Reading a minibinder's interface with a bacterial acylphosphatase

The surface covered on this bacterial acylphosphatase consists of a helix and the exposed edge of a neighbouring β-sheet. An 82-residue minibinder meets it with its first helix and first strand. Every structure here is a prediction, and every verdict on binding is computed from those models rather than measured.

Target sequence: MEKVLYKIVVKGKVQGVWFRKYTFNEATRLGIKGFVKNEINNTVYIEAEGTLTTLNEFVKWLHKGSPLSKVSLVTFEMDKLKYYKNFEIYS

Starting binder: QEEEEEEEEEINLLVMLSAMMERALLEALGVPEDQAHIRAVTEIDAQGNAKITVTVTTRGGERLTLEVSIDNLRRAVRALRQ

Folding the sequences together gives this model.
Amino acid sequence: MEKVLYKIVVKGKVQGVWFRKYTFNEATRLGIKGFVKNEINNTVYIEAEGTLTTLNEFVKWLHKGSPLSKVSLVTFEMDKLKYYKNFEIYS
Amino acid sequence: QEEEEEEEEEINLLVMLSAMMERALLEALGVPEDQAHIRAVTEIDAQGNAKITVTVTTRGGERLTLEVSIDNLRRAVRALRQ
């Protein structure tokens, strides 16, 4: 199956609530490669590579997020693969 | 389980709509995909509202943008099921 890259921004109460750790766990469960990081503007930025089916499931999960998070907006854009080998948490 | 299936259908609808918007803009500009730059951004908020913005720019610098907003995405999906 073809893979694509989603570039994702998550807004809300998403820093200081273990969001990146739970994102790593969900991405790993779905076989998604890429990374998750906190941004200076209090958002979480994600690059996620996978099939459309797995990426759409991942985007759906992001609206729920970690137990202590409160997600207000998920924005995504499709882009060309960068061929990530793992899913990583960046600081 | 029914809630998860509805959310999946909602995301799939947005992705399909974005693809249709890209095609429509390419046709309007009269260029094939490999002769244009396409940027398609989808936003979904906590209230179930969504917005898709697609911009197509040709090598000659011609540009078209199409923006579609959907209030209450779940209701819209249910209406399409009929």

Each variant is compared with the parent sequence, the best design up to that point. Residues belong to the binder unless marked as the target's.

1. Q: What happens with leucine in place of Glu8 on the helix and phenylalanine in place of Ala40 on the strand? A: Predicted affinity falls. Glu8 only grazes target Lys60, whereas leucine packs against target Asn56 and Glu57. The phenylalanine ring finds little to touch, and Glu4 loses a hydrogen bond to target Lys60. The parent stays.

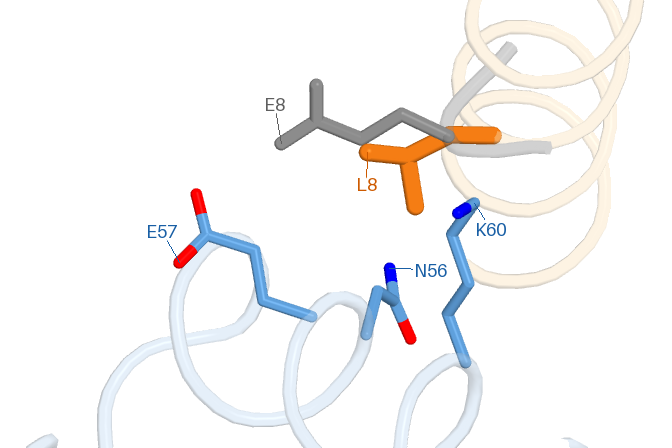
Leucine in place of Glu8 near Asn56, Glu57 and Lys60, with the old side chain gray, the new one orange and target residues blue. The close-ups each come from a single predicted structure, whose polar contacts are dashed; a bond that most other predictions lack is treated as absent in the text.

2. Q: How does leucine fare in place of both Ile11 in the helix and Ala46 in the loop after the strand? A: Predicted affinity falls sharply, and no reliable complex emerges. In the parent, Ile11 rests on target Asn56 and Val59, while Ala46 packs against target Ser72 and shares a backbone hydrogen bond with it. Either site may be sensitive to shape.

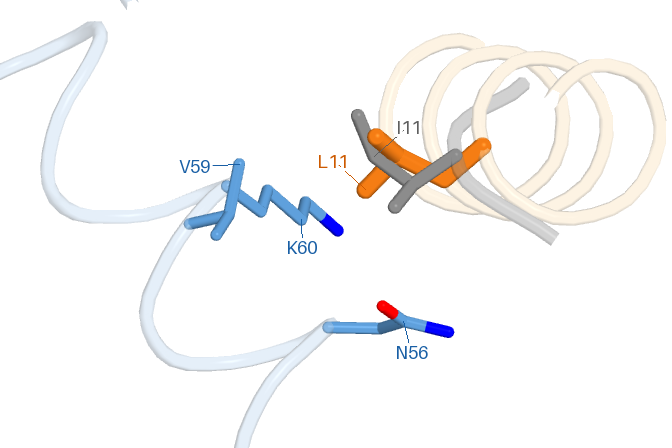
Leucine in place of Ile11, with target Asn56, Val59 and Lys60.

3. Q: What about valine in place of the strand's Ile44, with tyrosine in place of Ala46? A: Predicted affinity drops. Position 44 keeps its contacts with target His63 and Val74, as does position 46 with target Ser72, so the contacts leave the loss unexplained.

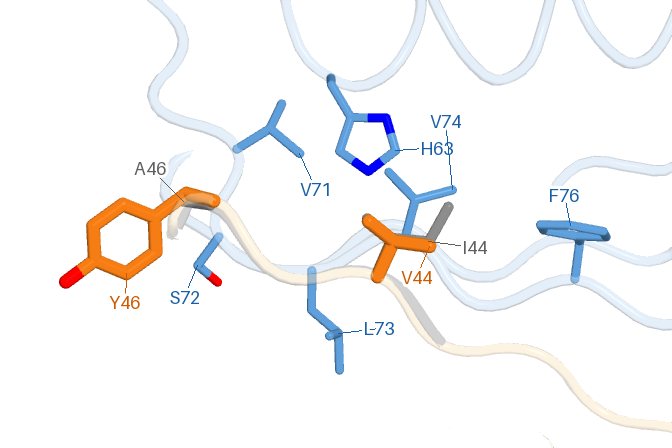
Valine in place of Ile44 and tyrosine in place of Ala46, with target His63, Val71 through Val74, and Phe76.

4. Q: What follows from isoleucine in place of the helix's Val15 and lysine in place of Ala46? A: There is a steep fall in predicted affinity, with no trustworthy binding arrangement. Val15 ordinarily sits against target Phe76 and Ala46 against target Ser72. Both side chains grow, so crowding is one possible cause.

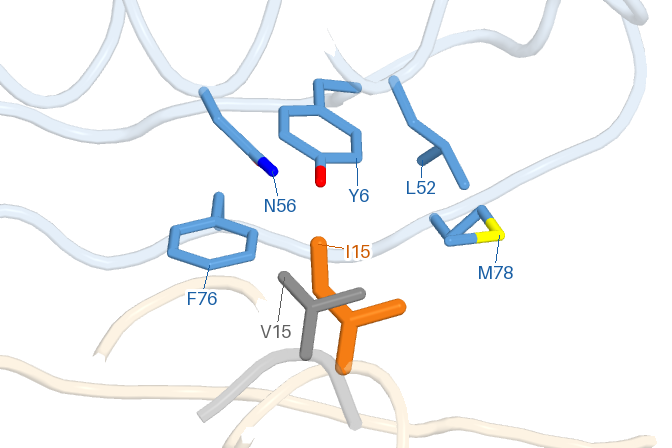
Isoleucine in place of Val15, with target Tyr6, Leu52, Asn56, Phe76 and Met78.

5. Q: How does the strand respond to valine in place of Thr42 and serine in place of Asp45? A: Predicted affinity rises, and both substitutions carry forward. Valine keeps threonine's backbone bond and packing with target Phe76, but replaces a hydroxyl with a methyl, plausibly a better neighbour for an aromatic ring. Position 45 remains peripheral. Target Lys60 gains a salt bridge to Glu8 and loses its bond to Glu4.

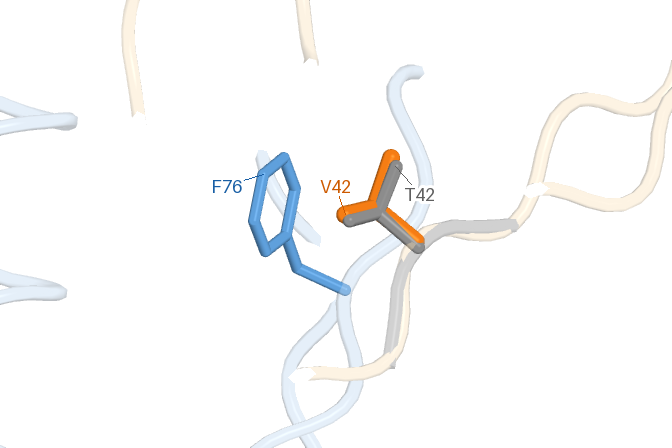
Valine in place of Thr42, beside target Phe76.

6. Q: And along the helix, alanine in place of Ser18 with tyrosine in place of Ala19? A: Predicted affinity goes up, making this the parent sequence. Ala19 has no lasting contact, but tyrosine reaches target Leu52 and Met78, likely covering greasy surface. Position 18 still just brushes that methionine, and Ala40 gains a backbone hydrogen bond to it, extending the strand pairing.

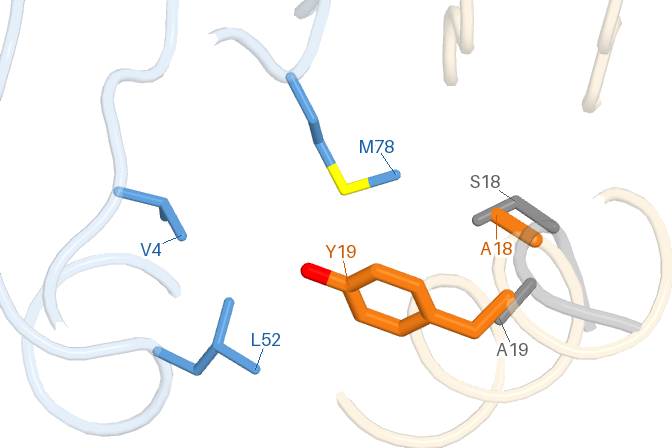
Tyrosine in place of Ala19 and alanine in place of Ser18, with target Val4, Leu52 and Met78.

7. Q: What comes of tyrosine in place of Val15 and methionine in place of Val42? A: Predicted affinity falls a long way. Tyrosine leaves target Phe76 to pack on target Tyr6 and Met78, hydrogen bonding to the former. Methionine retains valine's contacts. However, Ala40's backbone bond to target Met78 disappears, suggesting that the added bulk disturbs the strand pairing.

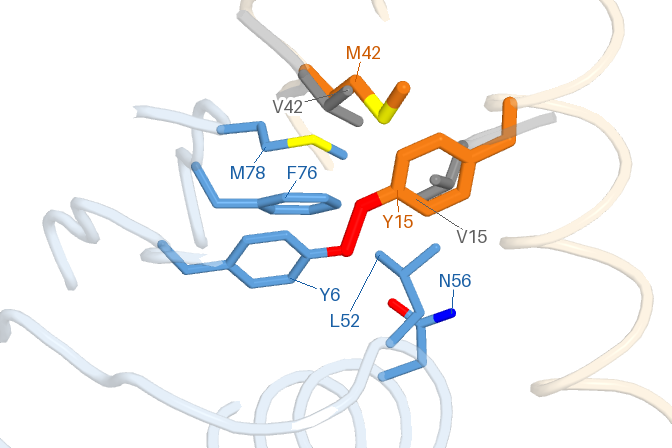
Tyrosine in place of Val15 and methionine in place of Val42, with target Tyr6, Leu52, Asn56, Phe76 and Met78.

8. Q: What happens with tyrosine in place of Glu8 and tryptophan in place of Ala40? A: Predicted affinity drops heavily. Tyrosine packs on target Glu57, removing a clash of negative charges but also the salt bridge to target Lys60. Tryptophan touches target Phe76 and Met78 yet lacks alanine's backbone bond, perhaps because its ring holds the strands apart.

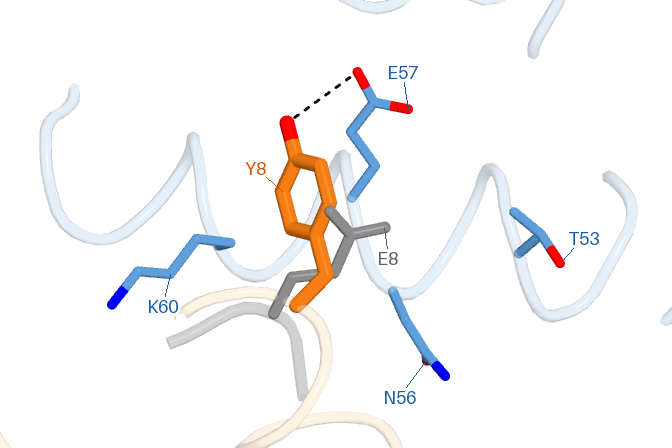
Tyrosine in place of Glu8, with target Thr53, Asn56, Glu57 and Lys60.

9. Q: How about asparagine in place of Val15 and leucine in place of Ser45? A: A large fall in predicted affinity results. Asparagine trades packing on target Phe76 for hydrogen bonds to target Tyr6 and Asn56, which may not repay the cost of burying a polar group. Leucine packs on target Leu73, which serine only skims, but Ala40 loses its backbone bond.

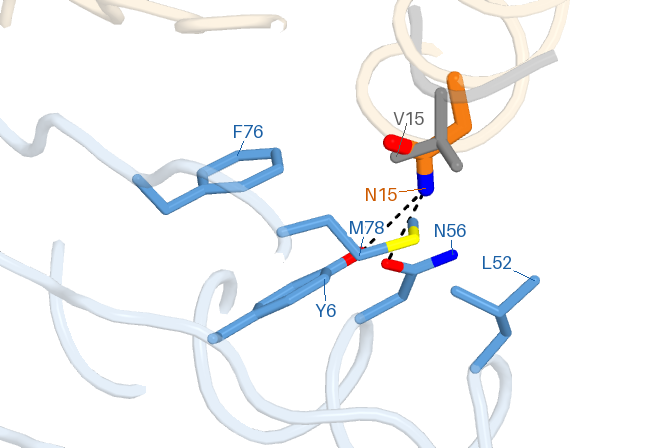
Asparagine in place of Val15, with target Tyr6, Leu52, Asn56, Phe76 and Met78.

10. Q: What does proline do in place of both Glu8 and the strand's Glu43? A: Predicted affinity plunges, and the binder has no dependable placement. The parent uses these residues to bridge to target Lys60 and pack on target Thr75. Proline lacks a backbone NH and restricts chain geometry, so it could distort either helix or strand.

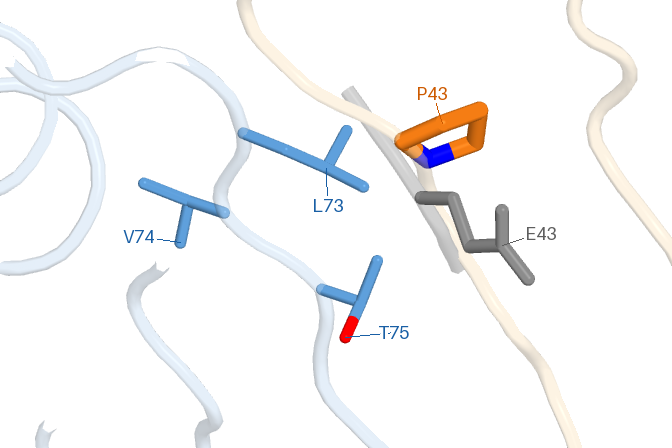
Proline in place of Glu43, with target Leu73, Val74 and Thr75.

11. Q: What is the effect of aspartate in place of the strand's Arg39 and valine in place of Ala40? A: Predicted affinity falls. Arginine packs against target Glu77 and forms a salt bridge with it; aspartate confronts it with a like charge. That probably outweighs valine's added packing on target Met78 and a new salt bridge from Glu4 to target Lys64.

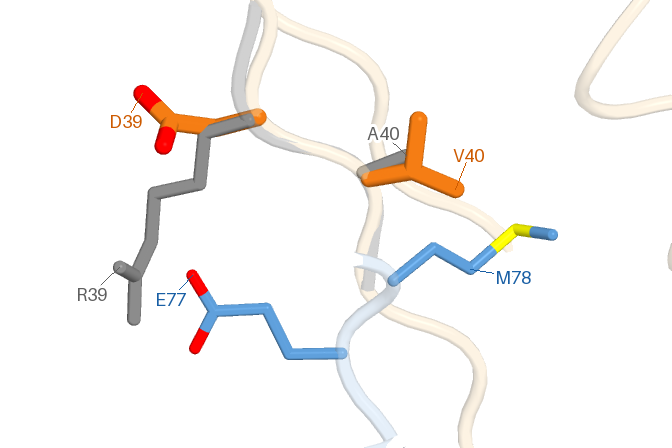
Valine in place of Ala40 and aspartate in place of Arg39, with target Glu77 and Met78.

12. Q: What of glutamate in place of the helix's Asn12 and serine in place of Ala46? A: Predicted affinity is essentially unchanged, so the parent stays. Glutamate gives up the hydrogen bond to target Asn56, suggesting that this bond is dispensable. Serine, close to alanine in size, preserves both contacts with target Ser72.

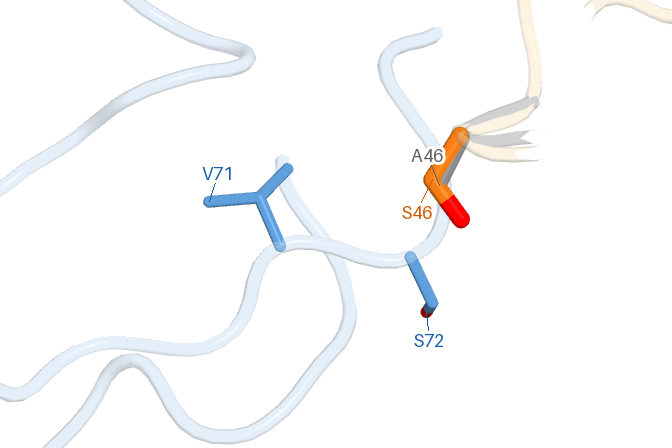
Serine in place of Ala46, with target Val71 and Ser72.

13. Q: How does the binder take tryptophan in place of Ile11 and valine in place of Ala46? A: Predicted affinity falls steeply, leaving no credible model of the complex. The parent's Ile11 nestles among target Asn56, Val59 and Lys60, where a double ring may not fit. Branching beside target Ser72 could also be responsible.

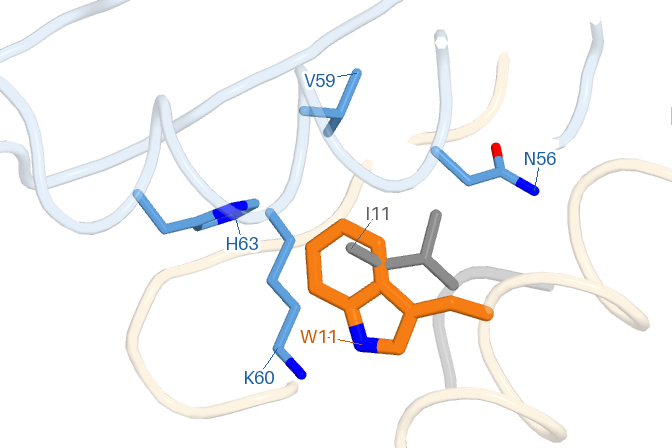
Tryptophan in place of Ile11, with target Asn56, Val59, Lys60 and His63.

14. Q: What changes with aspartate in place of both Glu8 and Asn12? A: Predicted affinity holds about level, and the parent is retained. Asp8 keeps the salt bridge to target Lys60, packs against it and no longer crowds the charge of target Glu57. Asp12 still hydrogen bonds to target Asn56, so the polar links largely survive.

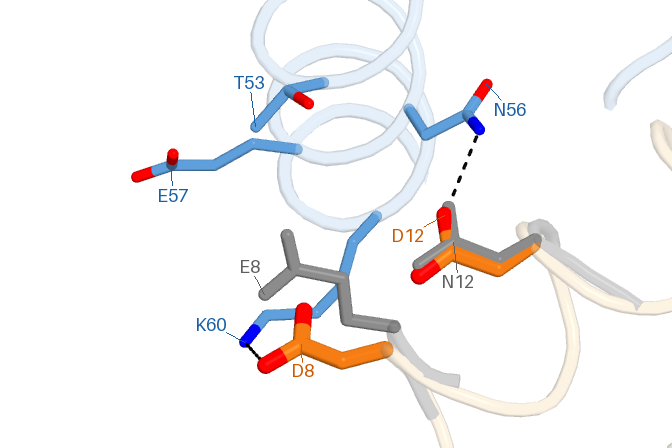
Aspartate in place of Glu8 and Asn12, with target Thr53, Asn56, Glu57 and Lys60.

15. Q: And phenylalanine in place of both Tyr19 and Arg39? A: Predicted affinity goes down. Phe19 covers target Leu52 and Met78 as tyrosine does. Phe39 touches target Glu77 but cannot form a salt bridge, and Val41 loses its packing there too. The weakened hold on that glutamate seems the likelier cause.

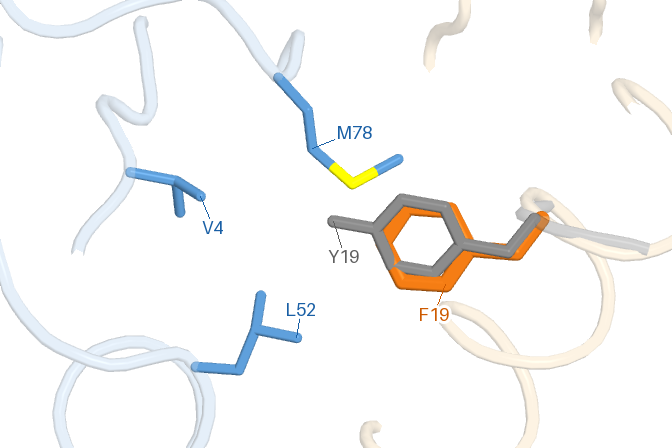
Phenylalanine in place of Tyr19, with target Val4, Leu52 and Met78.

16. Q: What results from valine in place of Ile11 and alanine in place of Val15? A: The fall in predicted affinity is large. Val11 keeps target Asn56 and Val59 but swaps target Lys60 for Phe76, which Ala15 no longer reaches. Ala40's backbone bond is lost as well. The shorter side chains probably leave the interface underfilled.

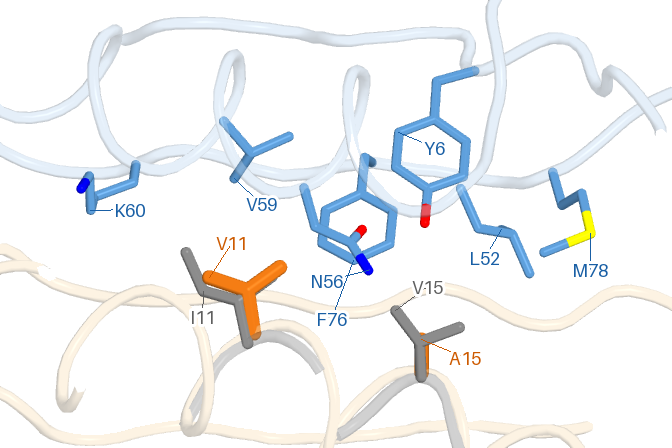
Valine in place of Ile11 and alanine in place of Val15, with target Tyr6, Leu52, Asn56, Val59, Lys60, Phe76 and Met78.

17. Q: What happens with leucine in place of Glu8 and methionine in place of Ala40? A: Predicted affinity rises, and the pair enters the parent sequence. Leucine packs on target Asn56 and Glu57, shedding both the salt bridge and the charge repulsion. Methionine keeps the backbone bond to target Met78 and packs against it, as Val15 now does too. Flexible methionine may fit where the ring in variant 1 does not, though the parents also differ.

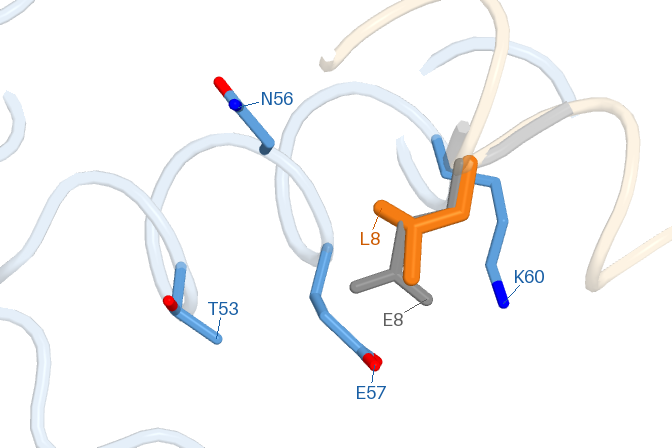
Leucine in place of Glu8, with target Thr53, Asn56, Glu57 and Lys60.

18. Q: How about glutamine in place of Ala18 and glycine in place of Ser45? A: Predicted affinity falls markedly. Glutamine presses on target Met78, which alanine only grazes, while Met40 loses both its packing and its backbone bond there, suggesting competition for space. Glycine, like serine, makes little contact, but could loosen the strand.

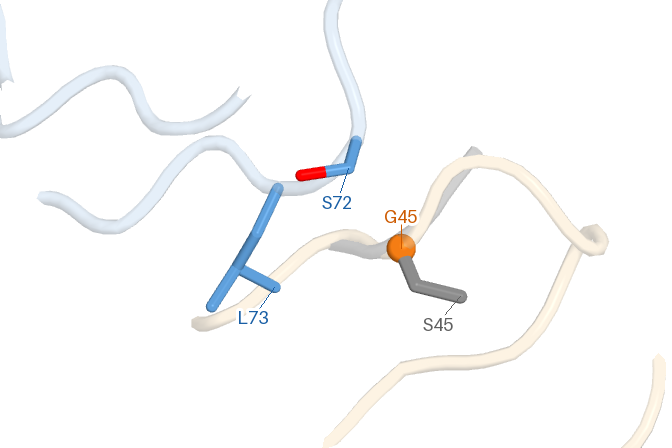
Glycine in place of Ser45, with target Ser72 and Leu73.

19. Q: What follows from leucine in place of Ala18 and valine in place of Ile44? A: Predicted affinity drops sharply, with no convincing bound structure. The parent's Ile44 packs on target His63 and pairs with target Val74. Valine keeps those contacts in variant 3, so crowding by leucine near target Met78 is a reasonable but unproven suspect.

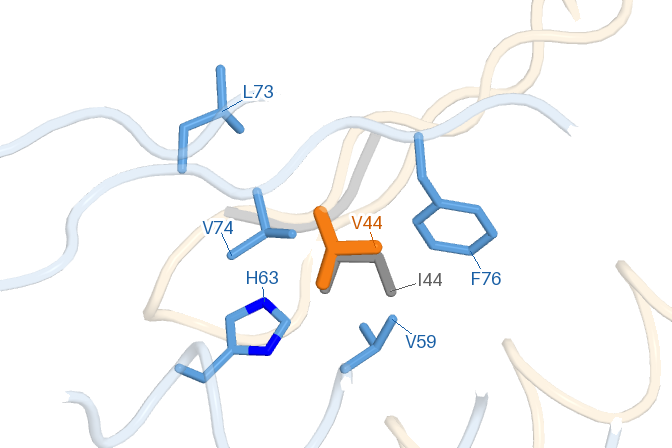
Valine in place of Ile44, with target Val59, His63, Leu73, Val74 and Phe76.

The best design is variant 17, carrying Leu8, Ala18, Tyr19, Met40, Val42 and Ser45. Its interface is confidently modelled, and its predicted affinity is far above the starting binder's.

Final binder: QEEEEEELEEINLLVMLAYMMERALLEALGVPEDQAHIRMVVEISAQGNAKITVTVTTRGGERLTLEVSIDNLRRAVRALRQ

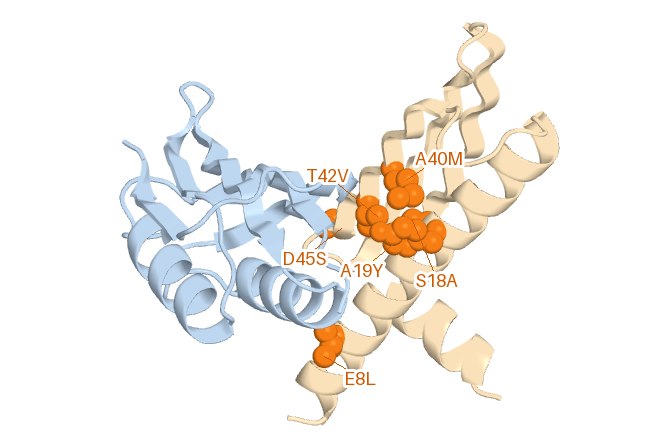
The whole final complex, with the target pale blue, the binder pale orange and side chains that differ from the start as orange spheres.

What does this target want? Because substitutions come in pairs, individual preferences are inferences. The predictions favor a strand whose positions 40, 42, 44 and 46 make backbone hydrogen bonds with target Met78, Phe76, Val74 and Ser72. They favor methionine at 40, valine at 42, isoleucine at 44, a small residue at 46, and arginine at 39 opposite target Glu77.

On the helix, they favor Ile11 against target Val59, Val15 against target Phe76, a small residue at 18, and an aromatic ring at 19 over target Leu52 and Met78. Leucine suits position 8 when paired with Met40, and position 12 tolerates several polar residues.

The predictions argue against reshaping positions 11 and 15, bulk at 18 or 46, rings at 40, losing the positive charge at 39, and proline within the helix or strand. Above all, they disfavor new side-chain contacts that come at the expense of the backbone pairing with target Met78.